Designing a nanobody against thioredoxin

The target is thioredoxin from Chlamydiota: MSEFIKEILEDDFDKETRQGTMLIDFFADWCGPCRQLTPILEEVAKEVKEVNFIKINIDAAQTVAARLEITSIPTLVLLKDGKEVDRVVGLIEADDLKTFLAKA

The starting nanobody, numbered sequentially rather than by an antibody scheme: QVQLQESGGGLVQPGGSLRLSCAASGSISNIEYMGWYRQAPGKQREPVAISSPGEPPYYAEPVKGRFTISRDNAQNKVYLQMNSLKPEDTAVYYCWLLLKGSIFGSWGQGTQVTVSS

This is the structural model for those sequences.
Amino acid sequence: MSEFIKEILEDDFDKETRQGTMLIDFFADWCGPCRQLTPILEEVAKEVKEVNFIKINIDAAQTVAARLEITSIPTLVLLKDGKEVDRVVGLIEADDLKTFLAKA
Amino acid sequence: QVQLQESGGGLVQPGGSLRLSCAASGSISNIEYMGWYRQAPGKQREPVAISSPGEPPYYAEPVKGRFTISRDNAQNKVYLQMNSLKPEDTAVYYCWLLLKGSIFGSWGQGTQVTVSS
Repeated sequence: MSEFIKEILEDDFDKETRQGTMLIDFFADWCGPCRQLTPILEEVAKEVKEVNFIKINIDAAQTVAARLEITSIPTLVLLKDGKEVDRVVGLIEADDLKTFLAKA
Repeated sequence: QVQLQESGGGLVQPGGSLRLSCAASGSISNIEYMGWYRQAPGKQREPVAISSPGEPPYYAEPVKGRFTISRDNAQNKVYLQMNSLKPEDTAVYYCWLLLKGSIFGSWGQGTQVTVSS
């Protein structure tokens, strides 16, 4: 695994996200705030083991991004067994992210 | 509703230089990102260099140190200076922009860059 966050491809999105608690980071390589978010996600992933942290590059995942109505990046989407619980747009600090994850 | 006009592509020998230019017009208030993608034969289109206000430009690893993006926000133009060109830089180069509030950008028609002996 890429340290603590698994990058998935668009073709694998549905099967990777059907079950369990998933936090999905929608990003692009050119997105500065997306790069700033990564270490925060890694910090929280070390502590919150019941959540699967994944990321998907919107440059290669336009269909999934459109389907989930992603309109800006970074966007974090929290899924439980394939259903969206909530989302966060933009940067988030580690403590707030832990609170957000508890909603699942 | 967004129109992107590209120029500056062509054929060049390895080690040569090219300068791409792109002008945006139409419904272009609130441009957040502006820059260049490329697509080589048989490959997916990939970002090359992208400028945004308030942060350093993004460069793809293969082009760092060789390509320089610059942006004229007053005229809504973006330029790509391509130095020390290599055969693997051969691709169609697309001007691209992204308006604030969207992740679906607008594309130019593309300009061919060919690096060959």

All structures here are computed, not measured, so every effect on binding is a prediction.

Would I50V+I103P hurt the binder's grip on the target?

Prediction: Yes, it would weaken binding. Val50 in CDR2 still touches the target's Trp30. In CDR3, however, Ile103 nestles among the target's Ile58, Ile70, Thr71 and Ser72, whereas proline reaches only Thr71. The neighboring Ser102 also loses its backbone hydrogen bond to that threonine.

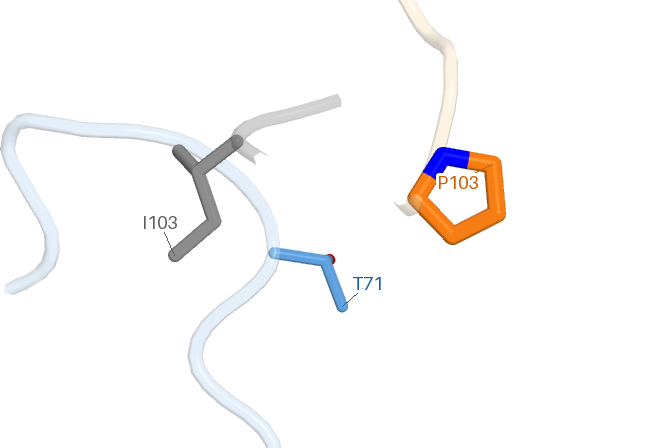
I103P near the target's Thr71, with the old binder laid onto the new pose (old side chain gray, new orange, target residues blue). Here and below, any dashes link polar atoms that lie close in one sampled model; the text goes by what most predictions agree on, which may be fewer bonds.

Would ordering Y58F+I103T give me a better binder than I have now?

Prediction: No, a worse binder. Phe58 in CDR2 keeps tyrosine's contacts with the target's Asp29 and Trp30. The smaller, polar Thr103 touches only the target's Thr71, suggesting it fills the hydrophobic patch poorly. The binder's Ser102 loses its backbone bond, and Phe104 leaves the target's Ala66.

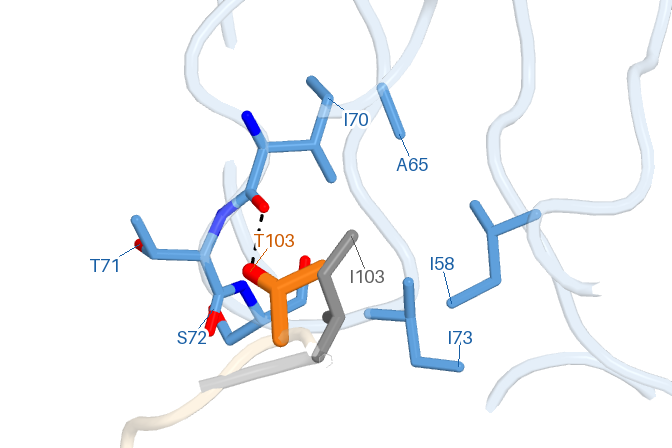
I103T with the target's Ile58 and Ile70 to Ile73.

What is your verdict on E55D+K100P: a help, a hindrance, or neither?

Prediction: A help. Glu55 in CDR2 only grazes the target's Gly32 and Pro33, and neither Asp55 nor the old or new residue at CDR3 position 100 makes lasting contact. Proline might stiffen the loop, but the contacts do not explain the gain. This candidate becomes the parent sequence.

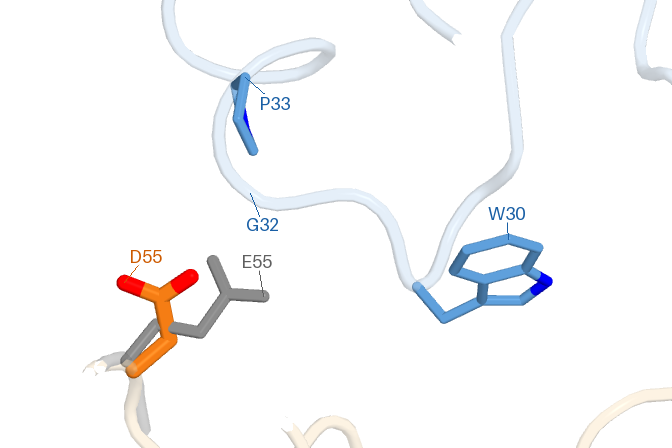
E55D near the target's Trp30, Gly32 and Pro33.

Would Y58L+I103M loosen the binder's hold?

Prediction: Yes, severely. No reliable binding arrangement emerges. Both new side chains are hydrophobic, but the binder trades a flat ring against the target's Trp30 for leucine, and a branched side chain by the target's Ile70 for flexible methionine. Shape may matter at either site.

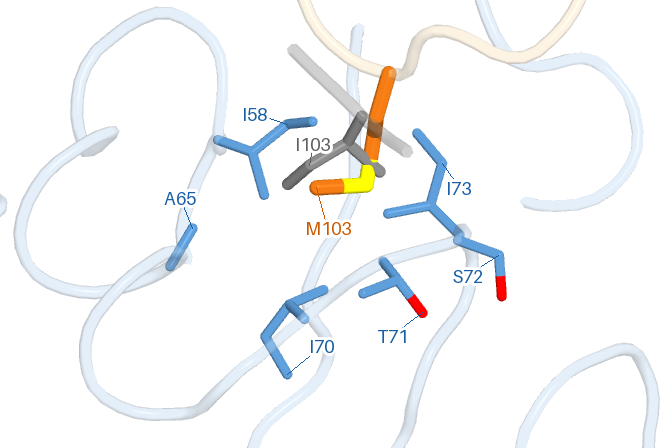
I103M with the target's Ile58 and Ile70 to Ile73.

Would ordering Y33S+Y58F get me a better binder?

Prediction: No, a much worse one. Tyr33 in CDR1 lies against the target's Trp30, and serine is apparently too short to follow. Phe58 again keeps its contacts, while Ser102 loses its backbone bond. The missing ring at 33 is the likelier cause, though it is not tested alone.

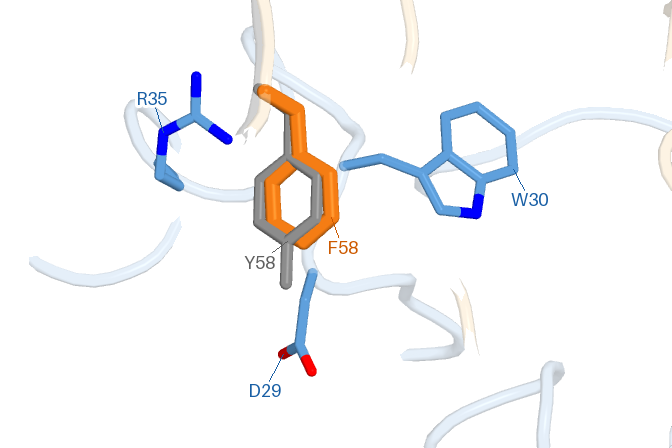
Y58F with the target's Asp29, Trp30 and Arg35.

Is Y33W+Y58R a help, a hindrance, or neither?

Prediction: A major hindrance. Trp33 still meets the target's Trp30, but Arg58 leaves the target's Asp29 and Trp30 to sit against its Arg35, pairing like charges. The binder shifts. Despite some new contacts, its framework Tyr37 loses a hydrogen bond to the target's Trp30, and Pro47 slips off that ring.

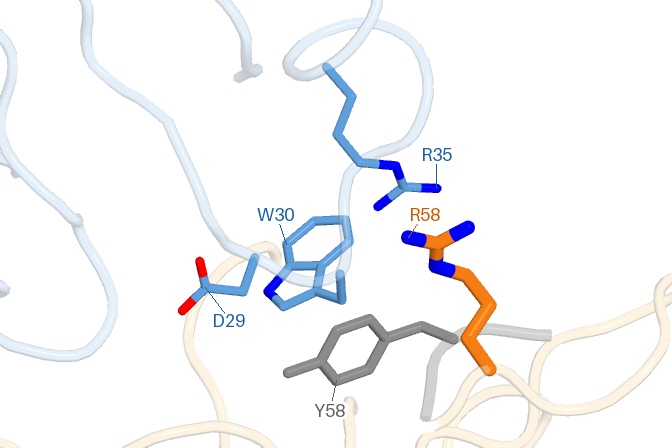
Y58R with the target's Asp29, Trp30 and Arg35.

Would L98Q+F104G hurt the grip?

Prediction: Yes, it would weaken binding greatly. In CDR3, Leu98 rests on the target's Trp30, and Phe104 on its Gln62, Ala65 and Ala66. Their replacements merely brush the target's Thr71. Ser102 loses its backbone bond and Ile103 some of its packing, so the loop probably sits less securely.

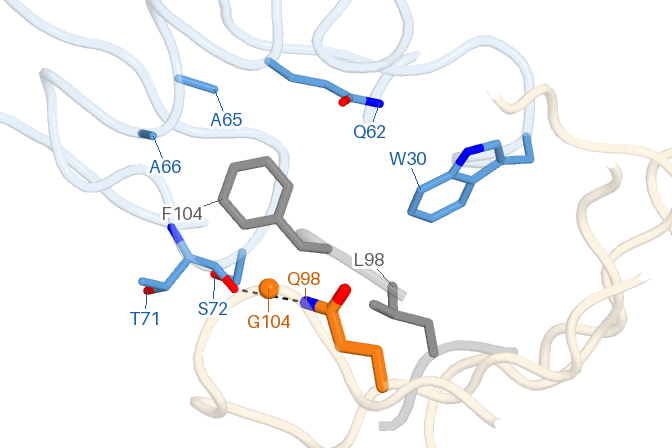
L98Q+F104G with the target's Trp30, Gln62, Ala65, Ala66 and Thr71.

Would I get a better binder by ordering S102R+I103L?

Prediction: No, a worse one. Leu103 keeps isoleucine's contacts and adds the target's Ile73. But Arg102 gives up serine's backbone bond to the target's Thr71, and Phe104 leaves the target's Ala66. Arginine's bulk or charge may unsettle the loop.

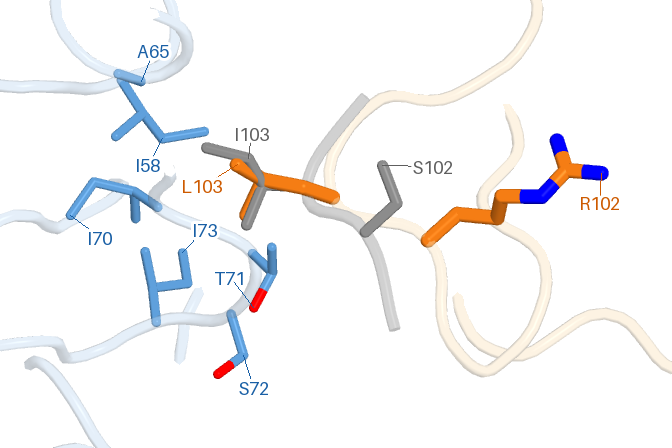
S102R+I103L with the target's Ile58 and Ile70 to Ile73.

Could you give me your verdict on P53T+F104P?

Prediction: A help. Position 53 in CDR2 stays clear of the target either way. Pro104 gives up phenylalanine's packing on the target's Gln62, Ala65 and Ala66, yet Ile103 gains a backbone hydrogen bond to the target's Thr71. Proline may hold CDR3 in a shape suited to that pairing. Both changes enter the parent sequence.

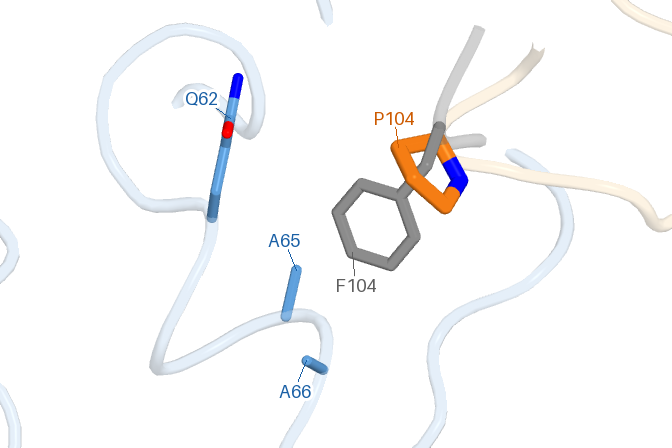
F104P near the target's Gln62, Ala65 and Ala66.

Would I31V+T53P weaken the binder's hold?

Prediction: No, binding should hold steady. Neither position 31 in CDR1 nor position 53 touches the target consistently, before or after. Restoring Pro53 at no apparent cost suggests that Pro104 supplied the previous gain. The parent sequence keeps Ile31 and Thr53.

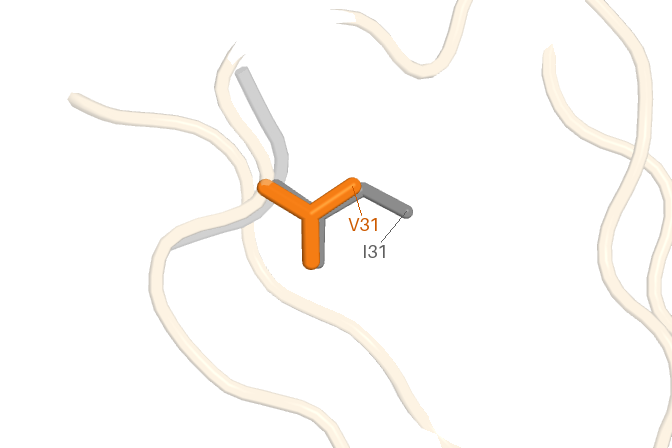
I31V, with no target residue close enough to draw.

Would ordering Y58N+L98E improve on my current binder?

Prediction: No, it would be far worse, and the model finds no dependable placement. Tyr58 and Leu98 both border the target's Trp30. A small amide and an acid are probably poor substitutes beside that broad, largely nonpolar ring.

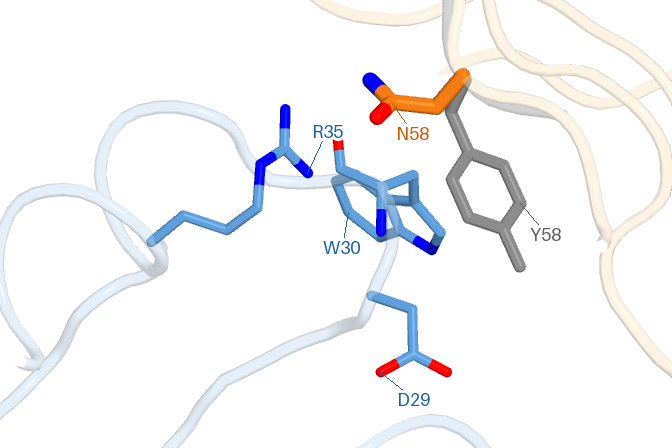
Y58N laid onto the parent's pose, near the target's Asp29, Trp30 and Arg35.

Does S102R+I103R help, hinder, or do neither?

Prediction: It hinders greatly, leaving the binder's position uncertain. In the parent sequence both residues bond to the backbone of the target's Thr71, and Ile103 lies among the target's isoleucines. Adjacent arginines would bring bulk and charge to a patch that seems to suit neither.

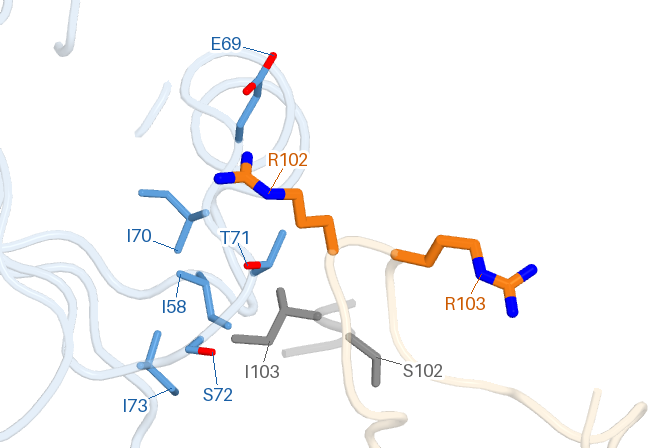
S102R+I103R laid onto the parent's pose, with the target's Ile58 and Glu69 to Ile73.

Would D55E+L98R hurt the grip on the target?

Prediction: Yes, sharply. Glu55 skims the target's Gly32 and Pro33, as aspartate does in the current parent. Arg98 abandons the target's Trp30 and hydrogen-bonds to the backbone of its Thr71, while Ser102 loses its own bond there. The new bond seems a poor exchange.

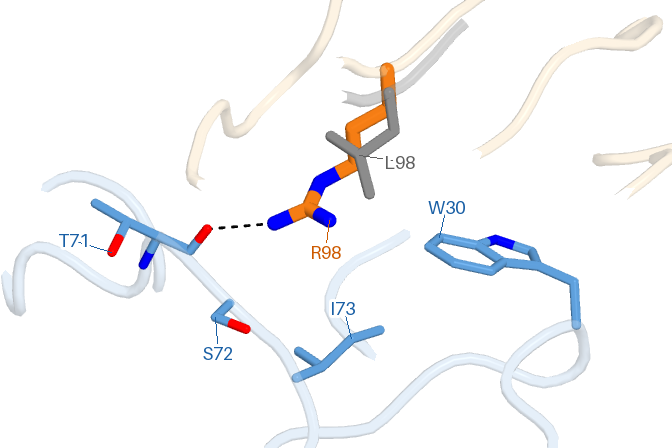
L98R with the target's Trp30 and Thr71 to Ile73.

Would ordering G101E+S102A give me a better binder?

Prediction: No, an equivalent one, so the parent sequence stays. Glu101 in CDR3, like glycine, only brushes the target's Thr71 and Ser72. Ala102 preserves the bond to the target's Thr71, which runs between backbones and needs no serine hydroxyl.

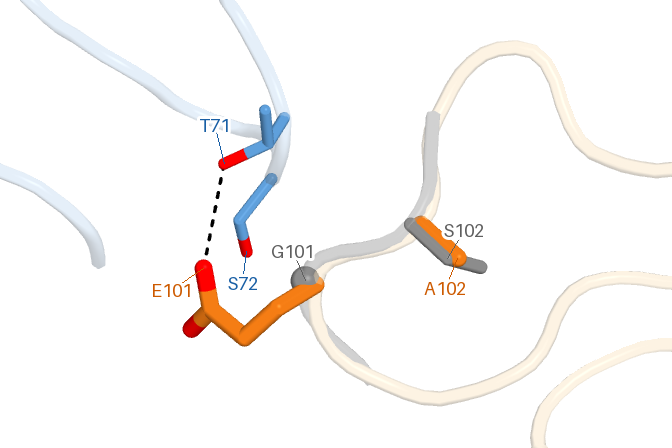
G101E+S102A with the target's Thr71 and Ser72.

What is the verdict on Y58I+G101N?

Prediction: A hindrance. Ile58 of the binder still touches the target's Trp30 but no longer its Asp29, while Asn101 stays as peripheral as glycine. The lost reach of the aromatic ring is the more plausible cause.

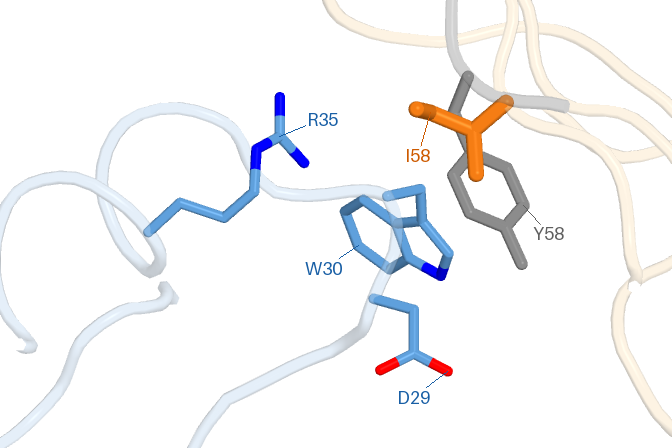
Y58I with the target's Asp29, Trp30 and Arg35.

Would D55I+G101S loosen the binder's grip?

Prediction: No, binding should stay about the same. Ile55 drops aspartate's faint contact with the target's Gly32 and Pro33, and Ser101 gains a hydrogen bond to the target's Ser72. Such a bond at the rim may merely replace one to water. Neither change is kept.

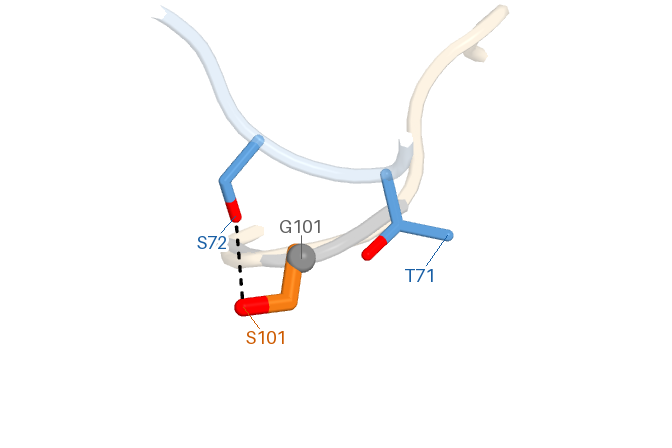
G101S with the target's Thr71 and Ser72.

Would ordering Y58W+I103L give me a better binder than I have now?

Prediction: Yes, a better binder. Trp58 keeps tyrosine's packing on the target's Asp29 and Trp30 and adds a hydrogen bond to that aspartate's backbone. Leu103 preserves isoleucine's packing and backbone bond, although the binder's Leu98 loses touch with the target's Trp30. The new bond may explain the gain, but neither change is tested alone. Both are kept.

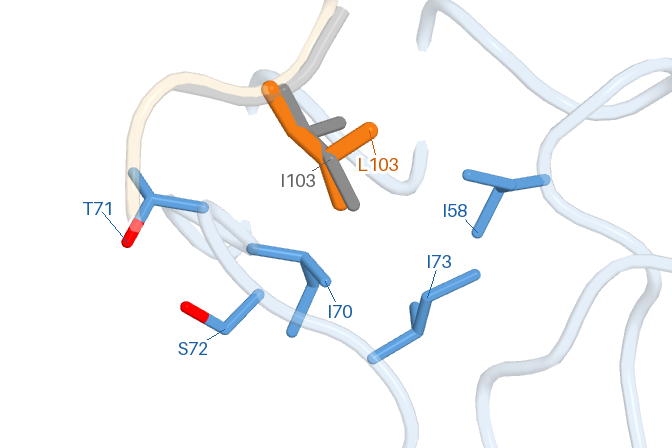
I103L with the target's Ile58 and Ile70 to Ile73.

That candidate is the best overall. It carries P53T+E55D+Y58W+K100P+I103L+F104P, has a confidently modeled interface, and is predicted to bind far better than the start.

Its sequence is: QVQLQESGGGLVQPGGSLRLSCAASGSISNIEYMGWYRQAPGKQREPVAISSTGDPPWYAEPVKGRFTISRDNAQNKVYLQMNSLKPEDTAVYYCWLLLPGSLPGSWGQGTQVTVSS

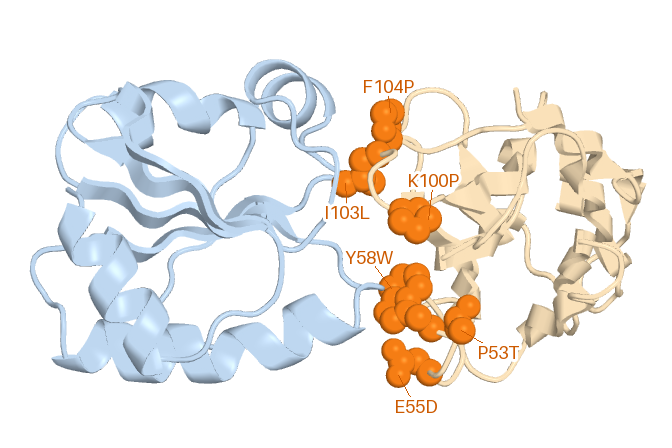
The final complex, with the target pale blue, the binder pale orange and the changed side chains as orange spheres.

What does this target want from a binder?

The predictions favor surrounding the target's Trp30 with aromatic and nonpolar side chains: the binder's Tyr33, Pro47, Ile50, Trp58 and Trp96. The binder's Tyr37 adds hydrogen bonds to the target's Trp30 and Asp59. Binder position 58 appears to suit a large ring that also reaches the target's Asp29.

They also favor backbone pairing between binder positions 102 and 103 and the target's Thr71. That goes with a small residue at 102 (serine or alanine), leucine or isoleucine at 103 against the target's isoleucines, and proline at 104. Binder positions 31, 53, 55 and 101 look tolerant.

The models argue against serine at binder position 33, nonaromatic residues at 58, polar or charged residues at 98 or 103, proline at 103 and arginine at 102. Because every candidate pairs its changes, these single-position lessons remain inferences.